Mutating a nanobody against a DUF2294 protein

Target, a DUF2294 domain-containing protein from Leptolyngbyaceae: MTGSTPTFGQVERTLSQRILALYRAQTGHRLERVTSQIVDHKIVIVLENSVTQPEQLLLGNGKEELAEEIHENLNAVIQPQIRELIEEVVGVSVIDLLSDAKLDTERTGFIALLAEAPRLGDRSGANKNHESRKVS

Starting nanobody (VHH): QVQLVETGGGLVQAGGSLRLSCAASGNIFLNRNMGWFRQAPGKQRELVAAIDVYGSTWYADSVKGRFTISRDNTKGSVYLQMNSLKPEDTAVYYCAAGERIAPGRYKLYWGRGTQVTVSS

Computed backbone of the complex, before any changes:
């Protein structure tokens, strides 16, 4: 028996929550916020406060190049897992995953390009007040 | 002013263990990431281990599995348990506390250091 198709908002919230948990599991670091937004065939994801504790201490010690190297190595570990997570949560293949980070503003961004637009929320969000029925 | 005072250094044979302690004075310990750096003769100071206020840890590859960082927020102390010590671990060990002064910009408060010497 199938359940209802999730809405874009539900999937976006699930994705943000799962990414936050993934980042913490991989780095031990708590992001301040993850926002995710699906737009047509793309997903935009922003991580706030994405500089981890070793990177922060290295920046404070004037070792910016080493902090950047650690951040890049972290991203290399995380990116395949982000891709897999998106495919699991959204239900479509990711054909490309772009990313960049800025240590001076402590943000990391991802843009996922999808093979097709996700089939979400196409049941009308309750055109049934009593029970007429056409979520379909 | 923040003062950090390291104790617990000394001479130990290879394979031995030491436990370093770092006591912070004042209230600067709150909400700060703490770390242990080390500096061997003729080398630059390197980060060895880090711990945030929630207890999440990070270790340099050279010490992973042998060193454990911990903190006691009630006492304002951070610790470094060093096991399976090697002569390469010989260095002055420094406790550090990080303060975020702006996005992406951090100031470190340093202890005076404690000498660890590992003989073979």
């Amino acid at each position: 028996m199938t359940g209802s198709t999730p809405t874009f908002g539900q999937v976006e919230r699930t994705l943000s929550q799962r990414i936050l948990a993934l980042y913490r599991a991989q780095t031990g670091h708590r992001l301040e916020r993850v926002t995710s937004q699906i737009v047509d065939h793309k997903i935009v994801i922003v991580l706030e406060n994405s500089v981890t504790q070793p990177e922060q201490l290295l920046l404070g010690n004037g070792k910016e190049e080493l902090a950047e190297e650690i951040h890049e190595n972290l991203n290399a570990v995380i990116q395949p897992q982000i891709r897999e997570l998106i495919e699991e949560v959204v239900g479509v293949s990711v054909i490309d995953l772009l990313s960049d980070a800025k240590l001076d503003t402590e943000r990391t961004g991802f843009i996922a390009l999808l093979a097709e637009a996700p089939r979400l929320g196409d049941r009308s969000g309750a055109n049934k007040n009593h029970e007429s029925r056409k979520v379909s | 002013q923040v003062q950090l005072v390291e104790t617990g250094g000394g001479l130990v044979q290879a394979g031995g263990s030491l436990r370093l302690s770092c006591a912070a004075s004042g209230n600067i310990f709150l909400n700060r990431n703490m770390g242990w750096f080390r500096q061997a003769p003729g080398k630059q100071r390197e980060l060895v281990a880090a711990i945030d206020v929630y207890g999440s840890t990070w270790y340099a590859d050279s010490v992973k599995g042998r060193f454990t960082i911990s903190r006691d927020n009630t006492k304002g102390s951070v610790y470094l348990q060093m096991n399976s010590l090697k002569p390469e671990d010989t260095a002055v060990y420094y406790c550090a506390a990080g303060e975020r002064i702006a996005p992406g910009r951090y100031k470190l408060y340093w202890g005076r250091g404690t000498q660890v010497t590992v003989s073979s």

The site is mostly helical, covering target residues R24 to T27, much of Q53 to N61, and I70. It also takes in the G28 to R30 loop, N49, K63, L103, D104 and the strand residue E106. The starting binder meets it with all three CDRs and with framework residues F37, Q44, L47 and W110. Numbering runs sequentially along each chain, with no antibody scheme.

All structures and binding effects here come from computation rather than measurement. Each variant is built on and compared with the template, the best design so far.

1. R100Y with G104R, both in CDR3, is predicted to impair binding severely. In the template, binder R100 forms a salt bridge with target E106, and the backbone of binder G104 hydrogen-bonds to the same residue. Tyrosine removes the charge at 100, and arginine may crowd 104, but the variant has no reliable pose to check this against.

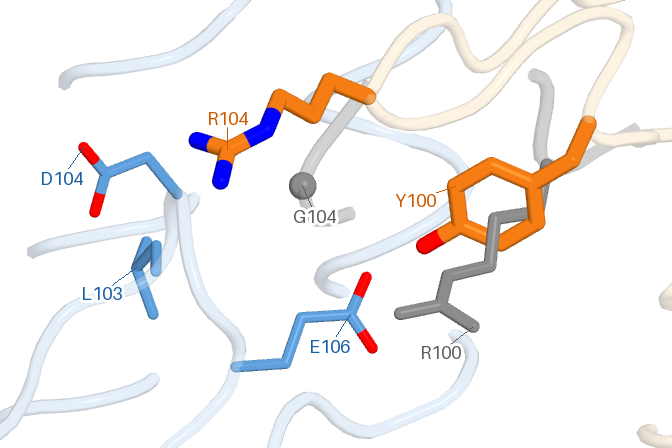
R100Y and G104R on the template's pose near target L103, D104 and E106, with old side chains gray, new ones orange and target residues blue. Here and below, any dashes link polar atoms that lie close in one sampled model; the text counts only contacts that most of the models share.

2. The CDR3 mutations G98F, Y106L and L108Q underperform badly in silico. Binder Y106 lies against target Q56 and L59 and hydrogen-bonds to target E106, while binder L108 covers target L57, G60 and N61. No trustworthy complex emerges. Losing a ring, making 108 polar and adding bulk at 98, beside target L57, could each disturb this face.

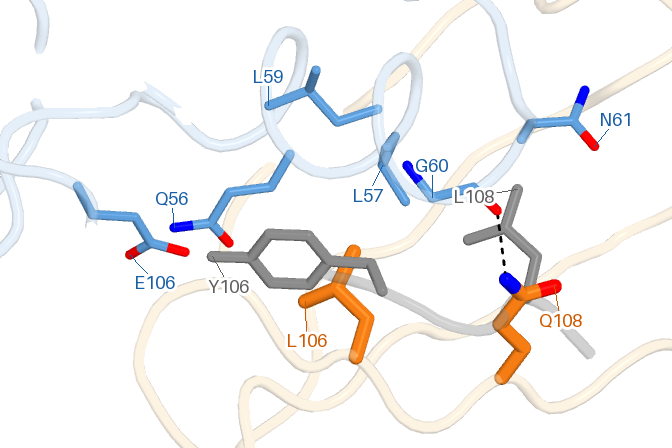
Y106L and L108Q beside target Q56, L57, L59, G60, N61 and E106.

3. Y54D in CDR2 with Y106F in CDR3 is expected to enhance affinity. Where tyrosine only rested on target R30, binder D54 forms salt bridges with target R24 and R30, a plausible source of the gain. Binder F106 gives up the hydrogen bond to target E106 but stays against target Q56 and L59. Binder R100 also gains a hydrogen bond to target N49. This variant becomes the template.

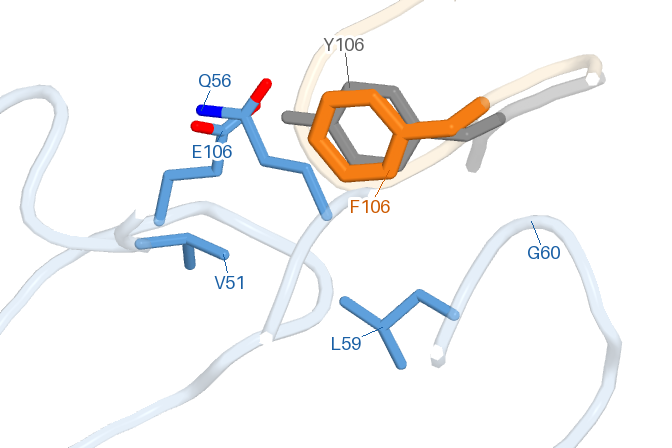
Y106F among target V51, Q56, L59, G60 and E106.

4. Combining N33H in CDR1 with D54E is predicted to diminish binding. Binder H33, like the asparagine, touches target Q53 and hydrogen-bonds to target Q56, and binder E54 keeps both salt bridges. The contacts do not explain the drop.

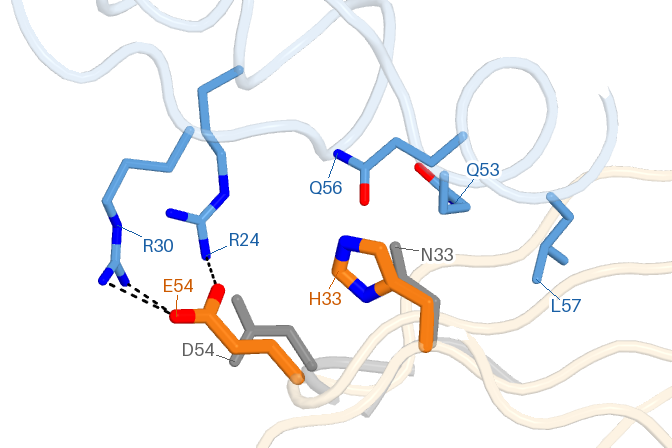
N33H and D54E with target R24, R30, Q53, Q56 and L57.

5. With G35T, S56R and F106L, expected affinity falls sharply, and the pose is uncertain. Binder G35 only grazes target L57, and binder S56 sits on target G28. Threonine may not fit at 35, arginine brings positive charge toward the target's arginines, and leucine may cover target Q56 and L59 less well than a ring.

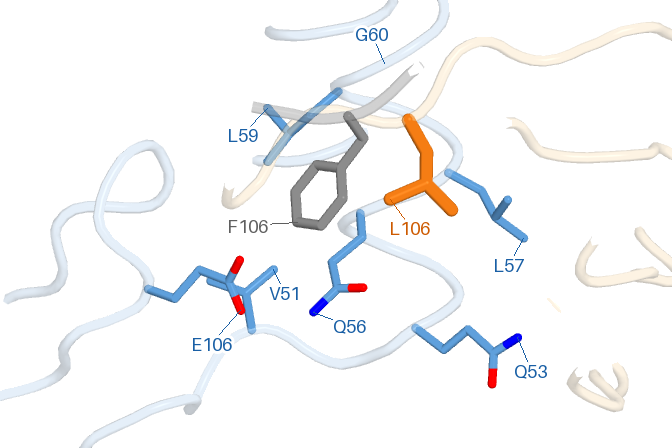
F106L near target V51, Q56, L59 and E106.

6. N33H, P103W and L108A together are predicted to impair binding heavily, leaving no dependable pose. Alanine cannot fill the space that leucine occupies over target L57, G60 and N61. Tryptophan replaces a rigid CDR3 proline that just brushes target D104 and E106. H33 allowed a pose in variant 4, so suspicion leans toward the other two mutations.

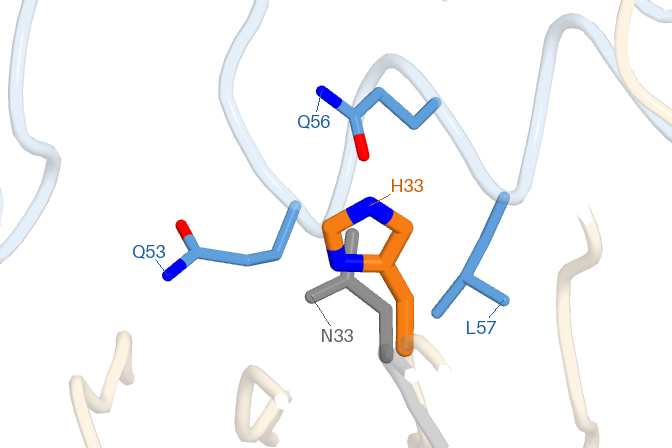
N33H next to target Q53, Q56 and L57.

7. The CDR2 pair D52N and S56F outperforms the template in silico. Binder N52 still touches target Q53, but its hydrogen bond moves from that residue to the backbone of target G28; unlike aspartate, its amide can donate one. Binder F56 spreads over target T27 as well as G28 and makes a backbone hydrogen bond to target Q53. A flat ring probably suits the exposed glycine surface. Elsewhere, binder F106 picks up target V51, and binder R100 loses its bond to target N49. Both mutations are carried forward.

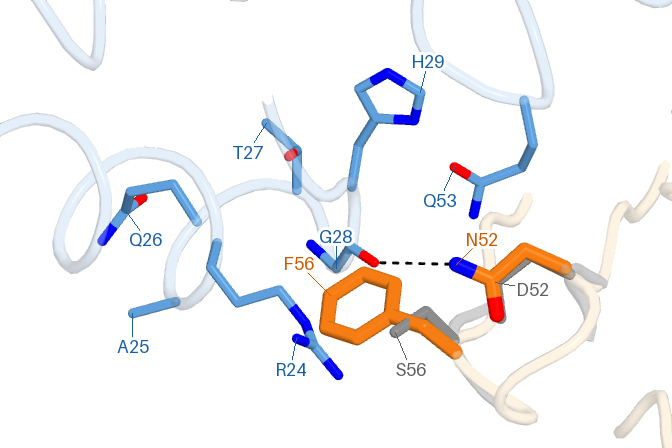
S56F and D52N by target T27, G28, H29 and Q53.

8. N52S with F56L is expected to reduce affinity. The shorter binder S52 touches target Q53 but no longer bonds to target G28. Binder L56 still covers target T27 and G28, without the backbone bond to Q53. Binder D54 also loses its salt bridge to target R30, suggesting that CDR2 as a whole sits less well.

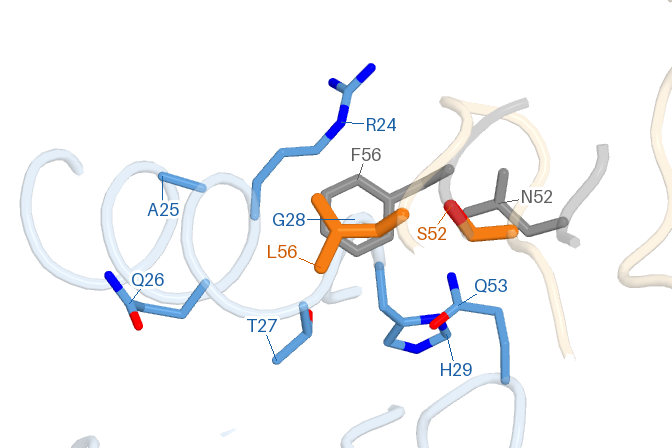
F56L and N52S by target T27, G28, H29 and Q53.

9. F56W with G104I underperforms by a wide margin in silico. Binder W56 contacts target Q26, T27, Q53, P54 and L74 and adds a hydrogen bond to the Q26 backbone. Binder I104 lies against target D104, T105 and E106, keeping its backbone bond, and binder R100 regains target N49. However, contact with target G28 at 56 and the salt bridge from binder D54 to target R30 are gone. The added bulk may displace the loops, so more contact need not mean a better fit.

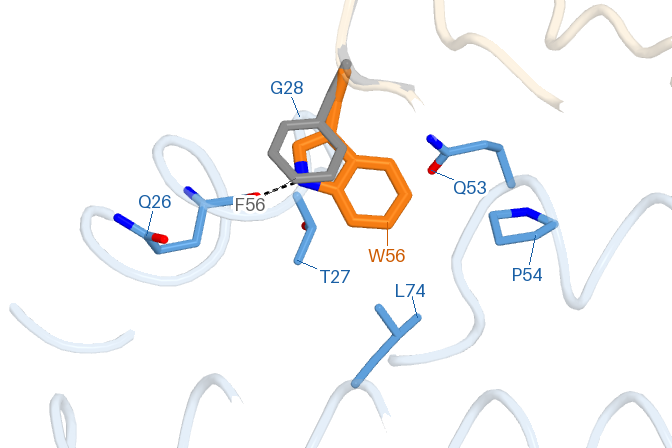
F56W near target Q26, T27, G28, Q53, P54 and L74, with the old binder laid onto the new pose.

10. A steep loss of binding is predicted for W58F, G104K and L108R. In the template, CDR2 residue W58 rests on the nonpolar target P54 and I70. Phenylalanine offers them less surface, and arginine at 108 would put a charge against target L57. With no credible pose, neither these effects nor that of lysine at 104 can be separated.

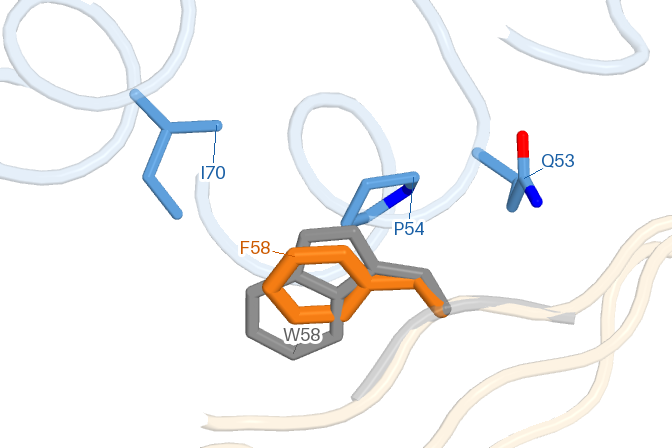
W58F on the template's pose, beside target Q53, P54 and I70.

11. N52S with R100I is expected to reduce affinity greatly. Binder S52 again lacks the bond to target G28. Binder I100 cannot form the salt bridge to target E106 and only skims target Q56, while binder A50 newly touches target P54. The drop exceeds that of variant 8, which shares N52S, hinting that the lost charge pair matters.

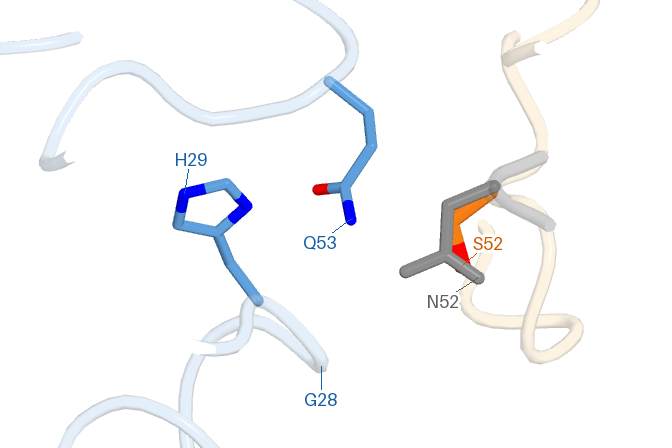
N52S near target G28, H29 and Q53.

12. G98R and F106V are predicted to diminish binding drastically, and no convincing complex forms. Valine is probably too short to replace the ring on target V51, Q56 and L59. Arginine at 98 puts a long, charged chain where glycine lay close to target L57.

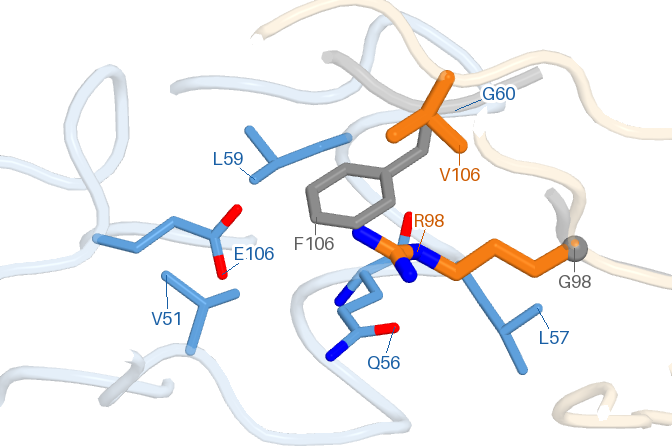
F106V and G98R on the template's pose, near target V51, Q56, L57 and L59.

13. F56I plus P103G falls far below the template in silico. Binder I56 retains only target G28, losing target T27 and the backbone bond to target Q53. Binder G103 stays at the margin, near target D104 and T105. A branched side chain may lie less flat than the ring, and glycine may loosen CDR3.

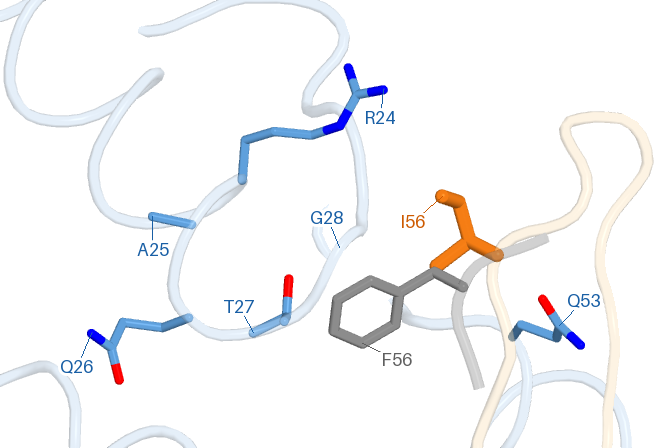
F56I beside target T27, G28 and Q53.

14. R100S with L108E is predicted to impair binding profoundly. The binder's placement is unresolved, but serine cannot replace the salt bridge to target E106, and glutamate would be costly to bury against target L57 and G60.

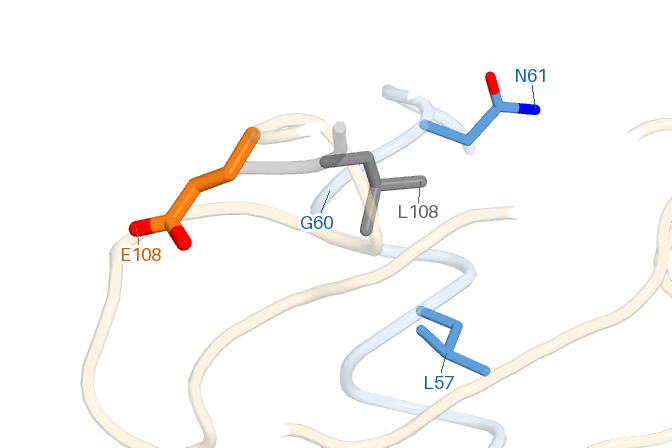
L108E on the template's pose, facing target L57, G60 and N61.

15. D54W, F106Y and L108S strongly underperform in silico. Binder W54 has no lasting target contact, forfeiting both salt bridges, and binder S108 hardly reaches target L57, G60 and N61. Binder Y106 keeps the ring's contacts and restores the hydrogen bond to target E106, which evidently does not compensate.

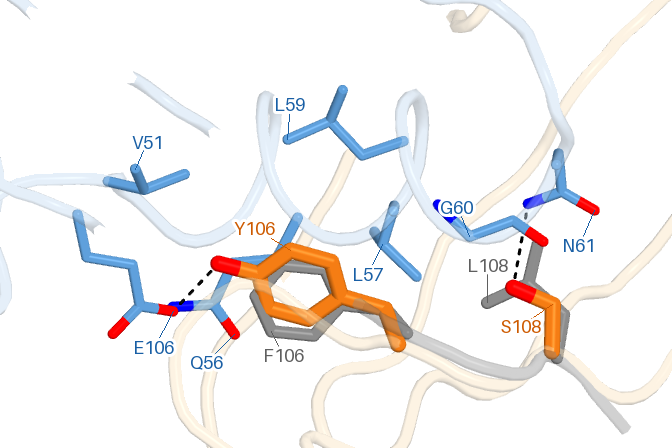
F106Y and L108S with target Q56, L57, L59, G60, N61 and E106.

16. Affinity is expected to drop substantially with G35P and D54G, which yield no reliable pose. Glycine removes the carboxylate that pairs with target R24 and R30. Proline at 35 may distort the binder's strand next to target L57.

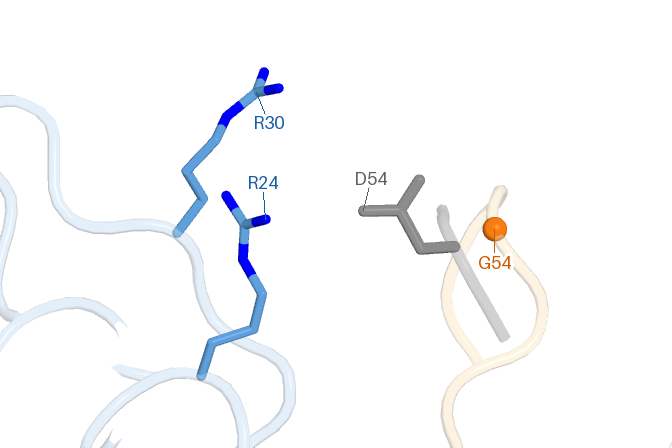
D54G opposite target R24 and R30.

17. F56K with R100L is predicted to diminish binding markedly. Lysine takes the ring off target T27 and G28 and adds positive charge near the target's arginines, while leucine cannot pair with target E106. The pose is too uncertain to show which matters more.

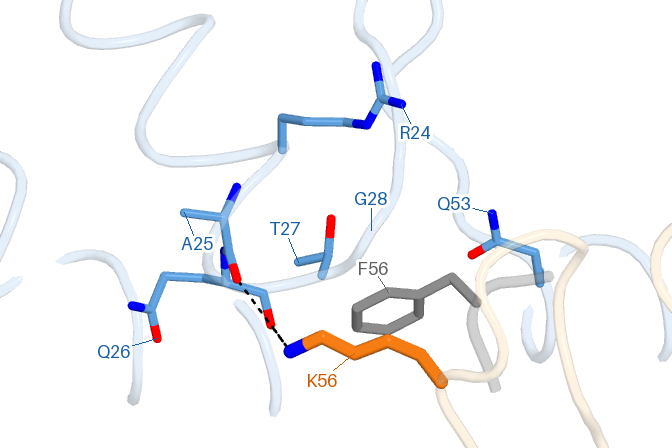
F56K near target R24, T27, G28 and Q53.

18. L30S, T57P and A102G, one in each CDR, are predicted to boost binding. Binder position 30 makes no stable target contact before or after, and binder P57 and G102 only graze target Q53 and E106, respectively, as their predecessors did. Elsewhere, binder A50 gains target P54, binder R100 regains its hydrogen bond to target N49, and binder F106 loses target V51. The benefit may come indirectly through loop shape, but the contacts do not settle it. All three are kept.

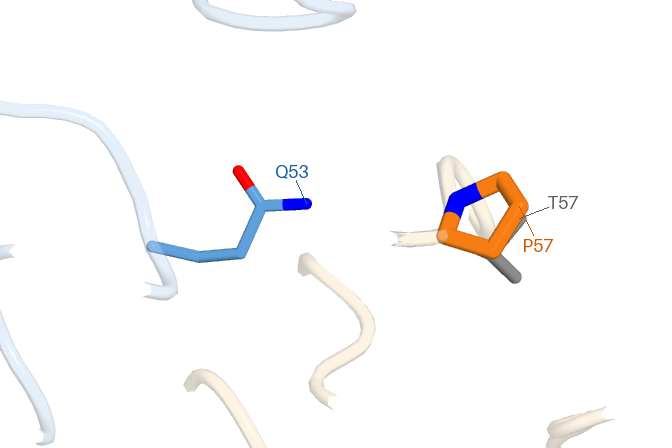
T57P beside target Q53.

Variant 18 is the best design overall, carrying L30S, D52N, Y54D, S56F, T57P, A102G and Y106F. It far outperforms the starting nanobody in silico, and its interface is predicted with confidence.

Final sequence: QVQLVETGGGLVQAGGSLRLSCAASGNIFSNRNMGWFRQAPGKQRELVAAINVDGFPWYADSVKGRFTISRDNTKGSVYLQMNSLKPEDTAVYYCAAGERIGPGRFKLYWGRGTQVTVSS

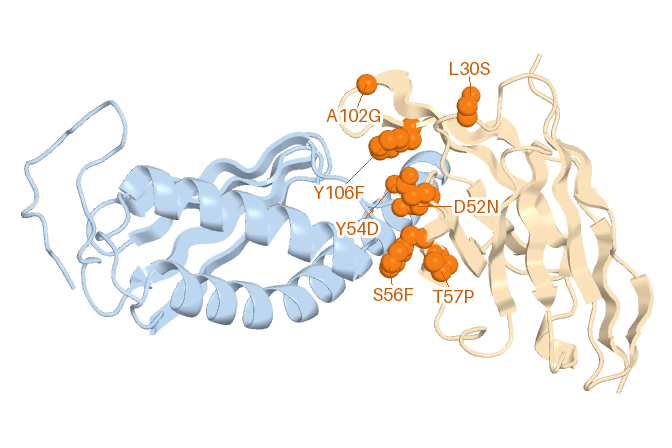
The final complex, with the target pale blue, the binder pale orange and side chains that differ from the start as orange spheres.

Every variant changes several residues, so single-position preferences are inferences. The predictions favor a charge pair on either side of the site: aspartate at binder 54 for target R24 and R30, and arginine at binder 100 for target E106. Between them, the target's P54 to N61 stretch appears to want nonpolar cover from binder W58, L108 and an aromatic ring at 106, whose hydroxyl seems dispensable. Binder F37, L47 and W110 add to that cover, though none is varied here. At target T27 and G28, the predictions favor phenylalanine at binder 56, supported by an asparagine at 52 that bonds to the target backbone. Binder N33 is best left facing target Q53 and Q56.

The predictions argue against removing either charge, putting small or polar residues at binder 108, or swapping the rings at 56 and 106 for aliphatic side chains. They also disfavor variants with tryptophan at 56 or with the binder glycines at 35, 98 and 104 replaced.